The residue that stands out at this site is a target isoleucine on a β-strand, part of a greasy patch on an otherwise glutamate-rich surface. The target is a glyoxalase/fosfomycin resistance/dioxygenase domain-containing protein from Bacillaceae, and the binder is a 92-residue helical minibinder. Nothing here was tested at the bench: structures and binding effects alike come from a model.

Target sequence: MKTLNIHHVGFEVKSQELTRFIYEKYLGFRTEQYMELEGEKIVFLVNDRLRIELIENGRIDEKGLYEAHICFETDCLQILNEKDVSILEGPIRMGNGWTIVFIEGNNGERIELLKRI

Starting binder: NEEKERLKRLLEEARKNLREIFQKLQDAEVYDDKAYYFYQSLIRISNRAISLIESGRGTVEEFEKDYKEVKEKGEKLKELIEAEIKEKKEEQ

Computed backbone of the complex, before any changes:
């Protein structure tokens, strides 16, 4: 049996500064990593058990088009060989040794898979 | 709507070009997290616009803005990637 754990939950947000307030003040999160890229901001917040990714995107409108995704950490990417799995993006190798893949769920949702090996 | 369909095709082409440029970075074995997240931000803009067009939502004006931003920032990403690949080759 493969190991499957949640690595993070990602949210596209209008303002990472406003969004993180509740998590940091009341939910025990602290900044793990912060990146600012061409005026866009990506923040990873962690507590003892959870990791949240906030992706600041100024185009998220007031009607609640906040996209969320879950990233699962896995030791096995053999699911990518299955004919009924739609790969949206990847595999991509990261500077920290991760391999990242996005696949599409049957409802059209984005599912991220991360392998550290 | 013919104009939305044209913008969808333009966004799809831009997304393909972004993937090709980022793949060159991967092929050069340069693994830069900042380049990855910059690339992902443009892919997200493209994907959202395409999805909205397919679902009959949004306006032509909004999608024109999305396409222009993807195109403009995509050129900046391309310049970043080309510079990083050149730097890698000089280290070898």
């Amino acid at each position: 049996m493969k190991t499957l754990n949640i690595h993070h939950v990602g949210f596209e947000v209008k303002s990472q500064e406003l969004t993180r307030f509740i998590y940091e003040k009341y939910l025990g999160f602290r900044t793990e990593q912060y990146m600012e890229l061409e005026g866009e901001k990506i923040v990873f917040l962690v507590n003892d058990r959870l990791r949240i990714e906030l992706i600041e995107n100024g185009r998220i409108d007031e009607k609640g088009l906040y996209e969320a995704h879950i990233c699962f950490e896995t030791d096995c990417l053999q699911i990518l060989n299955e004919k009924d799995v739609s790969i949206l993006e990847g595999p991509i190798r990261m500077g920290n040794g991760w391999t990242i893949v996005f696949i599409e769920g049957n409802n059209g949702e984005r599912i991220e898979l991360l392998k550290r090996i | 709507n013919e104009e939305k369909e044209r913008l969808k095709r333009l966004l799809e082409e831009a997304r393909k070009n972004l993937r090709e440029i980022f793949q060159k970075l991967q092929d050069a074995e340069v693994y830069d997290d900042k380049a990855y997240y910059f690339y992902q931000s443009l892919i997200r803009i493209s994907n959202r616009a395409i999805s909205l067009i397919e679902s009959g939502r949004g306006t032509v004006e909004e999608f024109e803005k999305d396409y222009k931003e993807v195109k403009e920032k995509g050129e900046k990403l391309k310049e970043l990637i080309e510079a990083e690949i050149k730097e890698k080759k000089e280290e070898q």

That isoleucine is I92, and the binder's F22, Q26 and Y36 lie against it. Binder helix 2 runs across the site, while helix 3 forms salt bridges with the target's loop residues E38 and R59. Each mutant is built on, and compared with, the best design so far, which I'll call the template.

## Mutant 1: R48V

In this binder, R48V is predicted to reduce binding. R48, on helix 2, forms a salt bridge with the target's E12. Valine is short and uncharged, and rests against target K63 instead. The binder's S41 also loses its hydrogen bond to target E40. A nonpolar contact probably makes a poor substitute for a long cation on this acidic surface, and R48 stays.

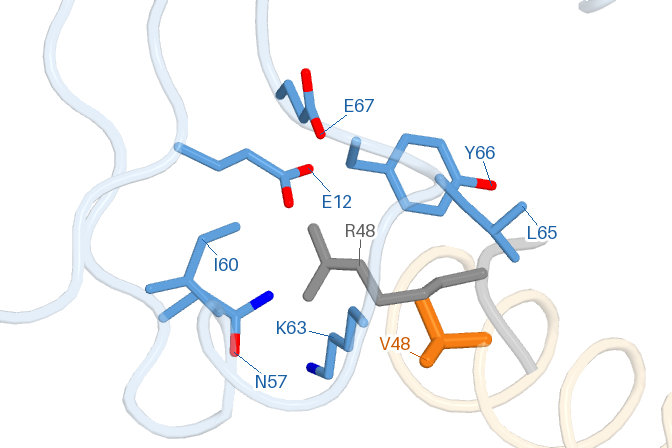
R48V near target E12 and K63, with the old side chain in gray, the new one in orange and target residues in blue. Here and below, any dashes link polar atoms that lie close in one sampled model; a bond that most other predictions lack is treated as absent in the text.

## Mutant 2: F22A+Q26L

The computed verdict on F22A+Q26L is a severely impaired binder. Both helix 1 residues normally cover target I92, and Q26 also hydrogen-bonds to the backbone of target R93. Alanine gives up the aromatic ring, and leucine's side chain cannot form that bond. The model finds no reliable way to dock the mutant, so either loss could be responsible. The template stands.

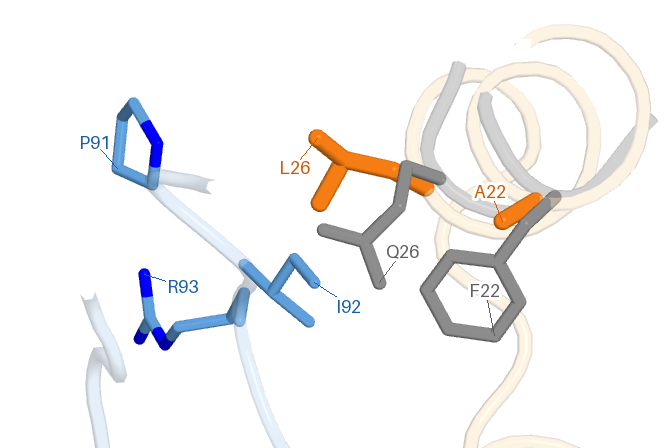
F22A+Q26L laid onto the earlier pose, beside target P91, I92 and R93.

## Mutant 3: Y31A+Y39E

Let's talk about Y31A+Y39E. It is predicted to hurt binding badly, and is dropped. Y31, in the loop after helix 1, lies over target R93 and M94, while Y39 on helix 2 hydrogen-bonds to target E89. No trustworthy pose emerges, but plausibly alanine uncovers the patch while the new glutamate repels E89.

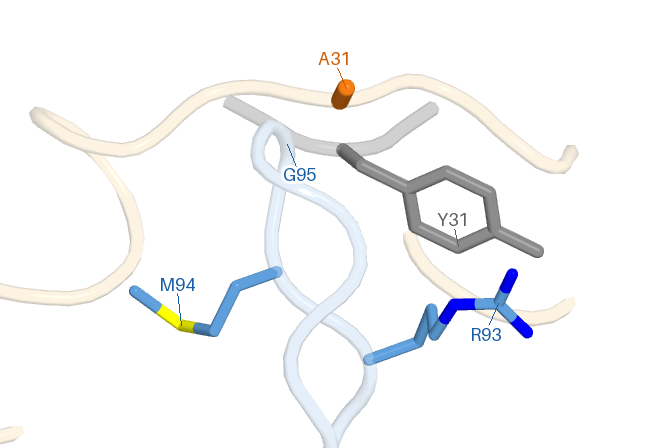
Y31A laid onto the earlier pose, beside target R93, M94 and G95.

## Mutant 4: S51K+V70I

For S51K+V70I, the modelled interface binds better. S51 on helix 2 has no stable contact with the target, whereas lysine reaches target E67 and forms a salt bridge. Position 70, on helix 3, stays off the interface with either side chain. The gain comes despite losing the S41 hydrogen bond to target E40 and the R44 salt bridge to target E12. The new charge pair is the likely reason, though V70I may contribute. This becomes the template.

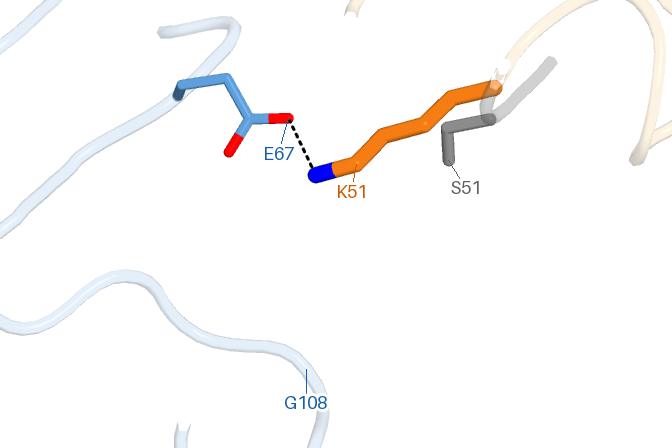
S51K with target E67 and G108.

## Mutant 5: Y31N+K34H+Y39R

In this binder, Y31N+K34H+Y39R sharply reduces predicted binding. N31 still meets target R93 and M94 and adds G95. H34 only grazes target L37, as the lysine does, and R39 replaces the hydrogen bond to target E89 with a salt bridge. These contacts don't explain the drop. Perhaps the broad tyrosine rings supply something neither replacement can, but the mutations aren't separated. None is kept.

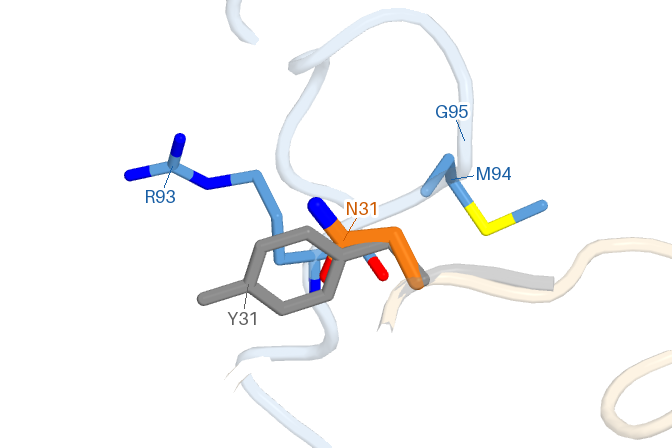
Y31N with target R93, M94 and G95.

## Mutant 6: Q26M+D33E

Q26M+D33E gets a predicted verdict of much weaker binding, with no dependable pose. Methionine could cover target I92 but lacks the amide Q26 offers to the R93 backbone. D33, early in helix 2, touches target M94 and hydrogen-bonds to the G95 backbone, and glutamate's extra carbon may spoil that geometry. The template is unchanged.

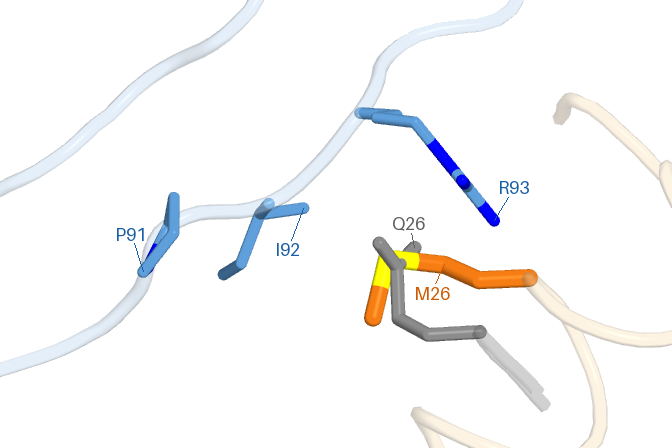
Q26M with target P91, I92 and R93.

## Mutant 7: Y37M

Next is Y37M, which leaves predicted binding about where it was. Y37 on helix 2 sits against target M35, L37 and I42. Methionine keeps those contacts and adds target E36, while the binder's D33 slips off target M94. A flexible hydrophobe apparently serves this patch as well as a ring does. The template keeps tyrosine.

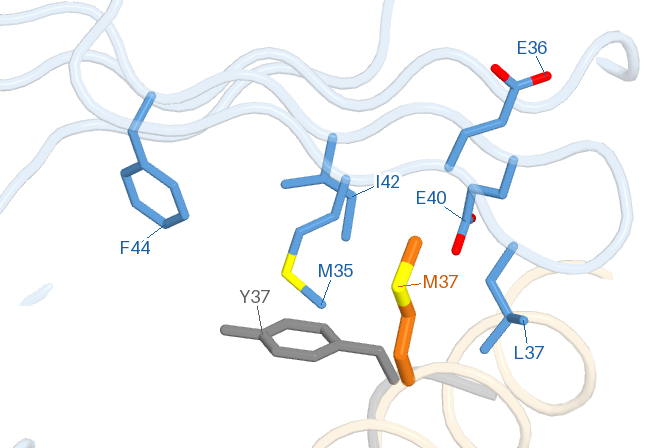
Y37M with target M35, E36, L37 and I42.

## Mutant 8: Q26H+E69T

With Q26H+E69T, the interface is predicted to bind far worse, and the model cannot place the binder with confidence. Histidine is polar, but its ring may not reach the target's R93 backbone as glutamine does. Threonine gives up the salt bridge from E69, on helix 3, to target R59. Suspicion falls again on position 26, although it has never changed alone. Both mutations are discarded.

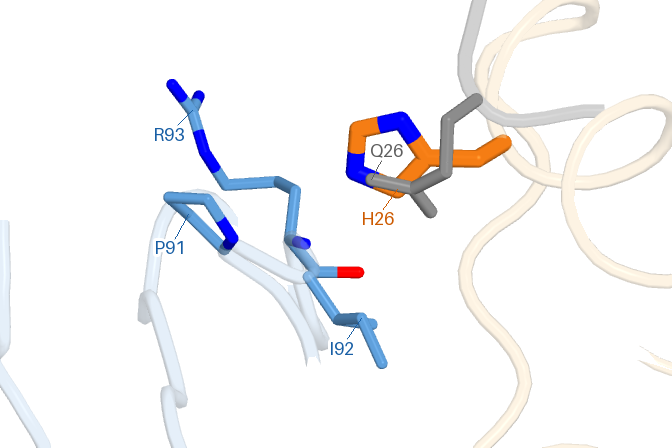
Q26H with target P91, I92 and R93.

## Mutant 9: I45V+D66E

In this binder, I45V+D66E does not appreciably alter predicted binding. On helix 2, I45 brushes target R59, and valine brushes target N57 instead. On helix 3, D66 forms a salt bridge with R59, which glutamate reduces to a glancing contact. Elsewhere, the binder's E69 settles against R59, K73 comes near that like charge, S41 regains its bond to target E40, and Y37 leaves target L37. The changes may cancel, or the D66 bridge may be worth little. The template stays.

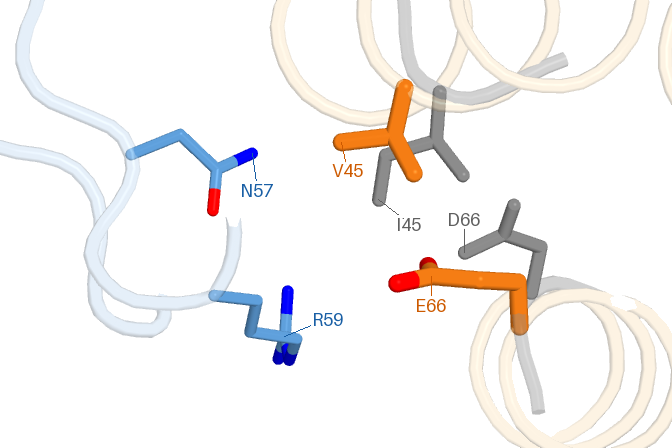
I45V+D66E with target N57 and R59.

## Mutant 10: F38N+L52F

The model's verdict on F38N+L52F is an equivalent binder. Both positions are on helix 2. F38 rests on target E38, while asparagine only skims it and L37. Phenylalanine at 52 reaches target L65, where leucine has no lasting contact, and S41 recovers its bond to target E40. Packing gained in one place may offset packing lost in the other. Neither mutation is carried forward.

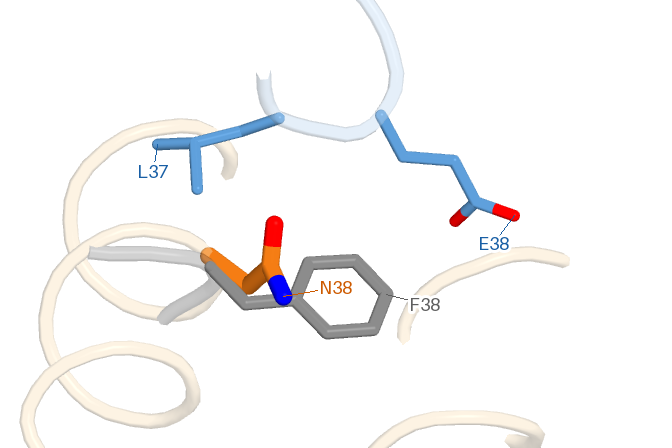
F38N with target L37 and E38.

## Mutant 11: Q40M

Let's look at Q40M. It is predicted to help binding. Q40, on helix 2, makes only faint contact with target E89, I92 and F102, while methionine nestles against E89 and F102. A nonpolar side chain of similar length probably suits the aromatic F102 better than an amide, which is costly to strip of water. As a lone mutation it earns the credit, and joins the template.

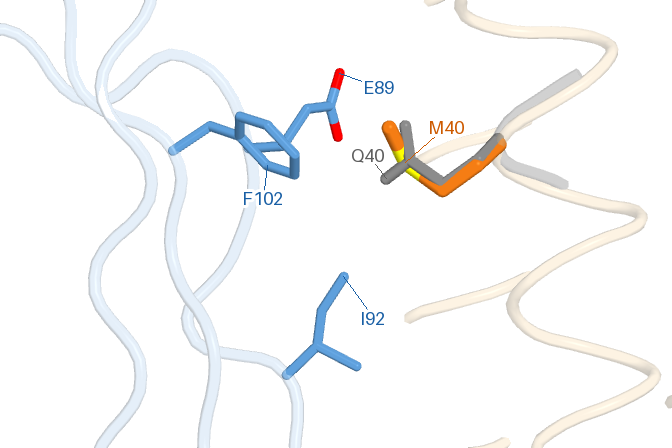
Q40M with target E89, I92 and F102.

## Mutant 12: F38L+L52M

For F38L+L52M, the computed interface binds worse. Leucine at 38 still lies against target E38. In this template L52 contacts target K63 and L65, and methionine holds neither. The binder's D33 also leaves target M94, and S41 trades its packing against target E40 for a hydrogen bond. Lost packing at 52 is a reasonable suspect, though F38L isn't cleared. The template stands.

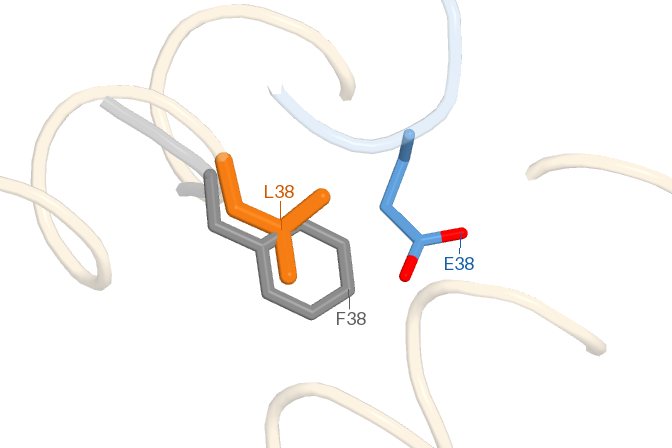
F38L with target E38.

## Mutant 13: Y37M+S55A+E91A

In this binder, Y37M+S55A+E91A boosts predicted binding. M37 again adds target E36 and L37 to the tyrosine's current contacts with M35 and I42, and D33 again comes off target M94. Positions 55 (helix 2) and 91 (helix 3) make no persistent target contact before or after. Y37M alone was neutral on an earlier template, so the contacts don't settle where the gain comes from. The alanines might stabilize the helices, or removing a negative charge might help against an acidic target. All three enter the template.

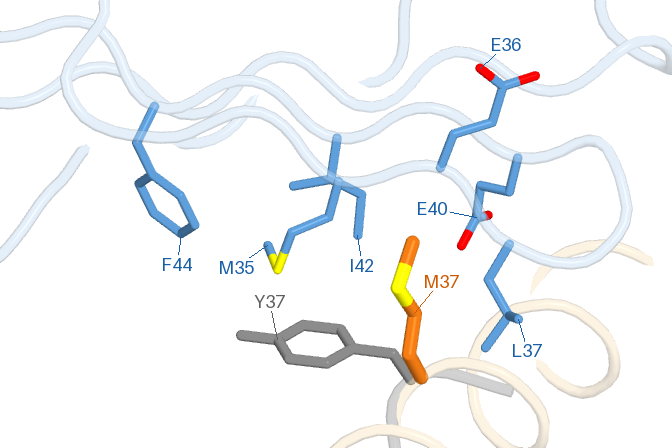
Y37M with target M35, E36, L37 and I42.

## Mutant 14: R44Q+R57H

The predicted verdict for R44Q+R57H is a heavily impaired binder. R44, on helix 2, lies along target E12 and I55 and now forms a salt bridge with target E40. Glutamine hydrogen-bonds to target E67 and R110 instead, and the binder's K51 loses its bridge to E67. R57, in the loop after helix 2, lightly touches target K63 and L65, which histidine does not. K73 also loses its bond to the target's E38 backbone. New packing by the binder's D33, K34 and M37 doesn't compensate, probably because the lost charge pairs matter more. Both arginines stay.

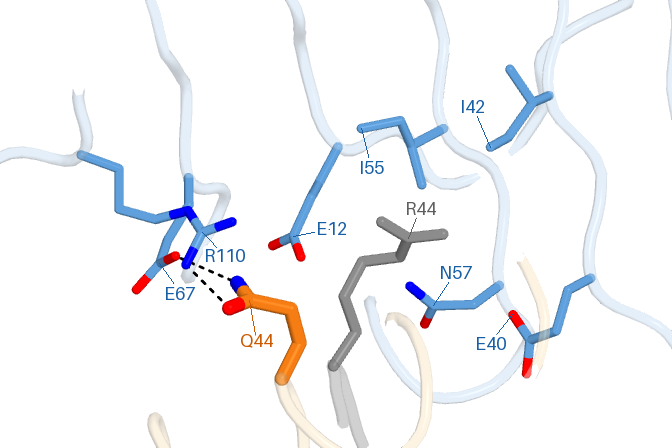
R44Q with target E12, E40, I55, E67 and R110.

## Mutant 15: D33V+K73E

Now for D33V+K73E, which is expected to hurt binding greatly. Valine loses the D33 hydrogen bond to the target's G95 backbone and merely skims target M35. K73, on helix 3, bonds to the target's E38 backbone. Glutamate there gains a salt bridge with target R59 but puts a negative charge beside E38. The binder's M37, F38 and S41 lose packing around target E36, E38 and E40, while Y31, K34 and Y39 gain some elsewhere. Repulsion, the lost backbone bonds or both could explain the result. The template is kept.

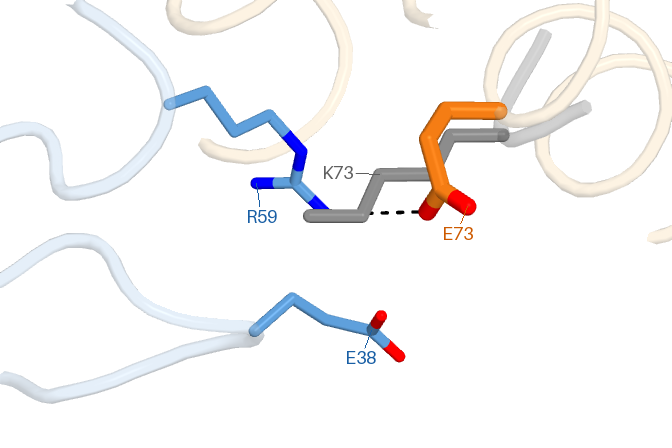
K73E with target E38 and R59.

## Mutant 16: D27N+D66A

For D27N+D66A, the modelled interface binds better. Position 27, on helix 1, stays clear of the target either way. Alanine at 66 gives up the salt bridge with target R59 and just brushes target I60. Meanwhile the binder's S41 and I45 engage target N57, and R48 hydrogen-bonds to the backbone of target E62. The smaller side chain may let that target loop sit closer, and both mutations remove negative charge, so neither can be credited alone. Both are kept.

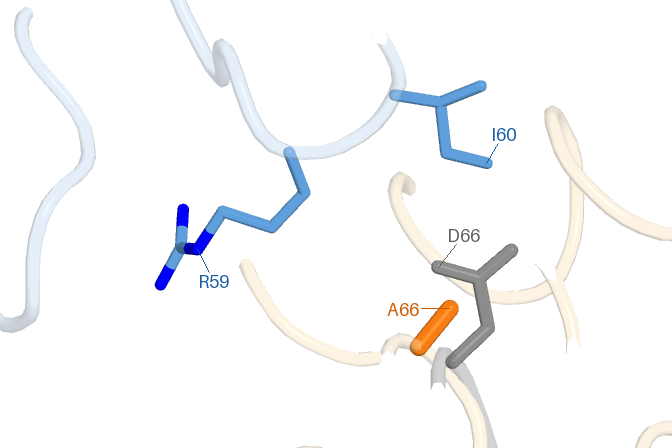
D66A with target R59 and I60.

## What this target wants

The best design overall carries D27N+Y37M+Q40M+S51K+S55A+D66A+V70I+E91A. It has a confidently modelled interface and is predicted to bind far better than the start.

Final binder: NEEKERLKRLLEEARKNLREIFQKLQNAEVYDDKAYMFYMSLIRISNRAIKLIEAGRGTVEEFEKAYKEIKEKGEKLKELIEAEIKEKKEAQ

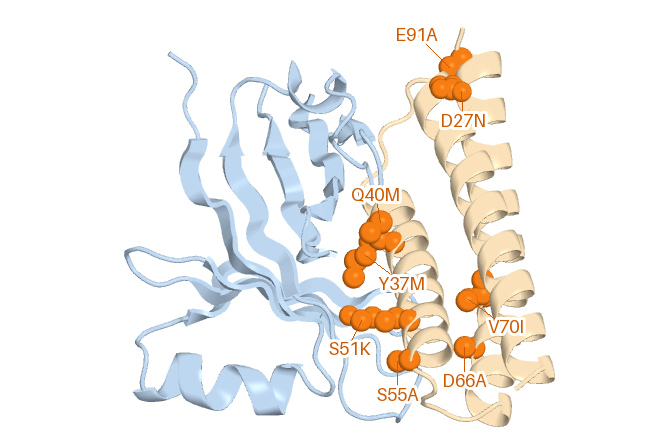
The final complex, with the target in pale blue, the binder in pale orange and side chains that differ from the start as orange spheres.

Around the target's I92 to G95, the predictions favor keeping the binder's aromatic F22, Y31 and Y36, together with Q26 and D33 for their backbone hydrogen bonds. Y39 is worth keeping opposite target E89. Every mutant that disturbed this group fared far worse, though always with several mutations at once.

Along helix 2, they favor methionine at 40 against target F102, methionine or tyrosine at 37 against target M35 and I42, and leucine or perhaps phenylalanine at 52 near target L65. They also favor long, positive side chains: R44 toward target E40, R48 toward the backbone of the target loop around E62 to L65, K51 toward target E67, and K73 and K76 toward target E38. E69 remains paired with target R59, while position 66 can be small and neutral.

On these predictions, avoid putting acids beside target E38 or E89, shortening the arginines, or giving up backbone hydrogen bonds. A new salt bridge is no guarantee either, since mutants that gained one at binder position 39 or 73 were still predicted to bind far worse.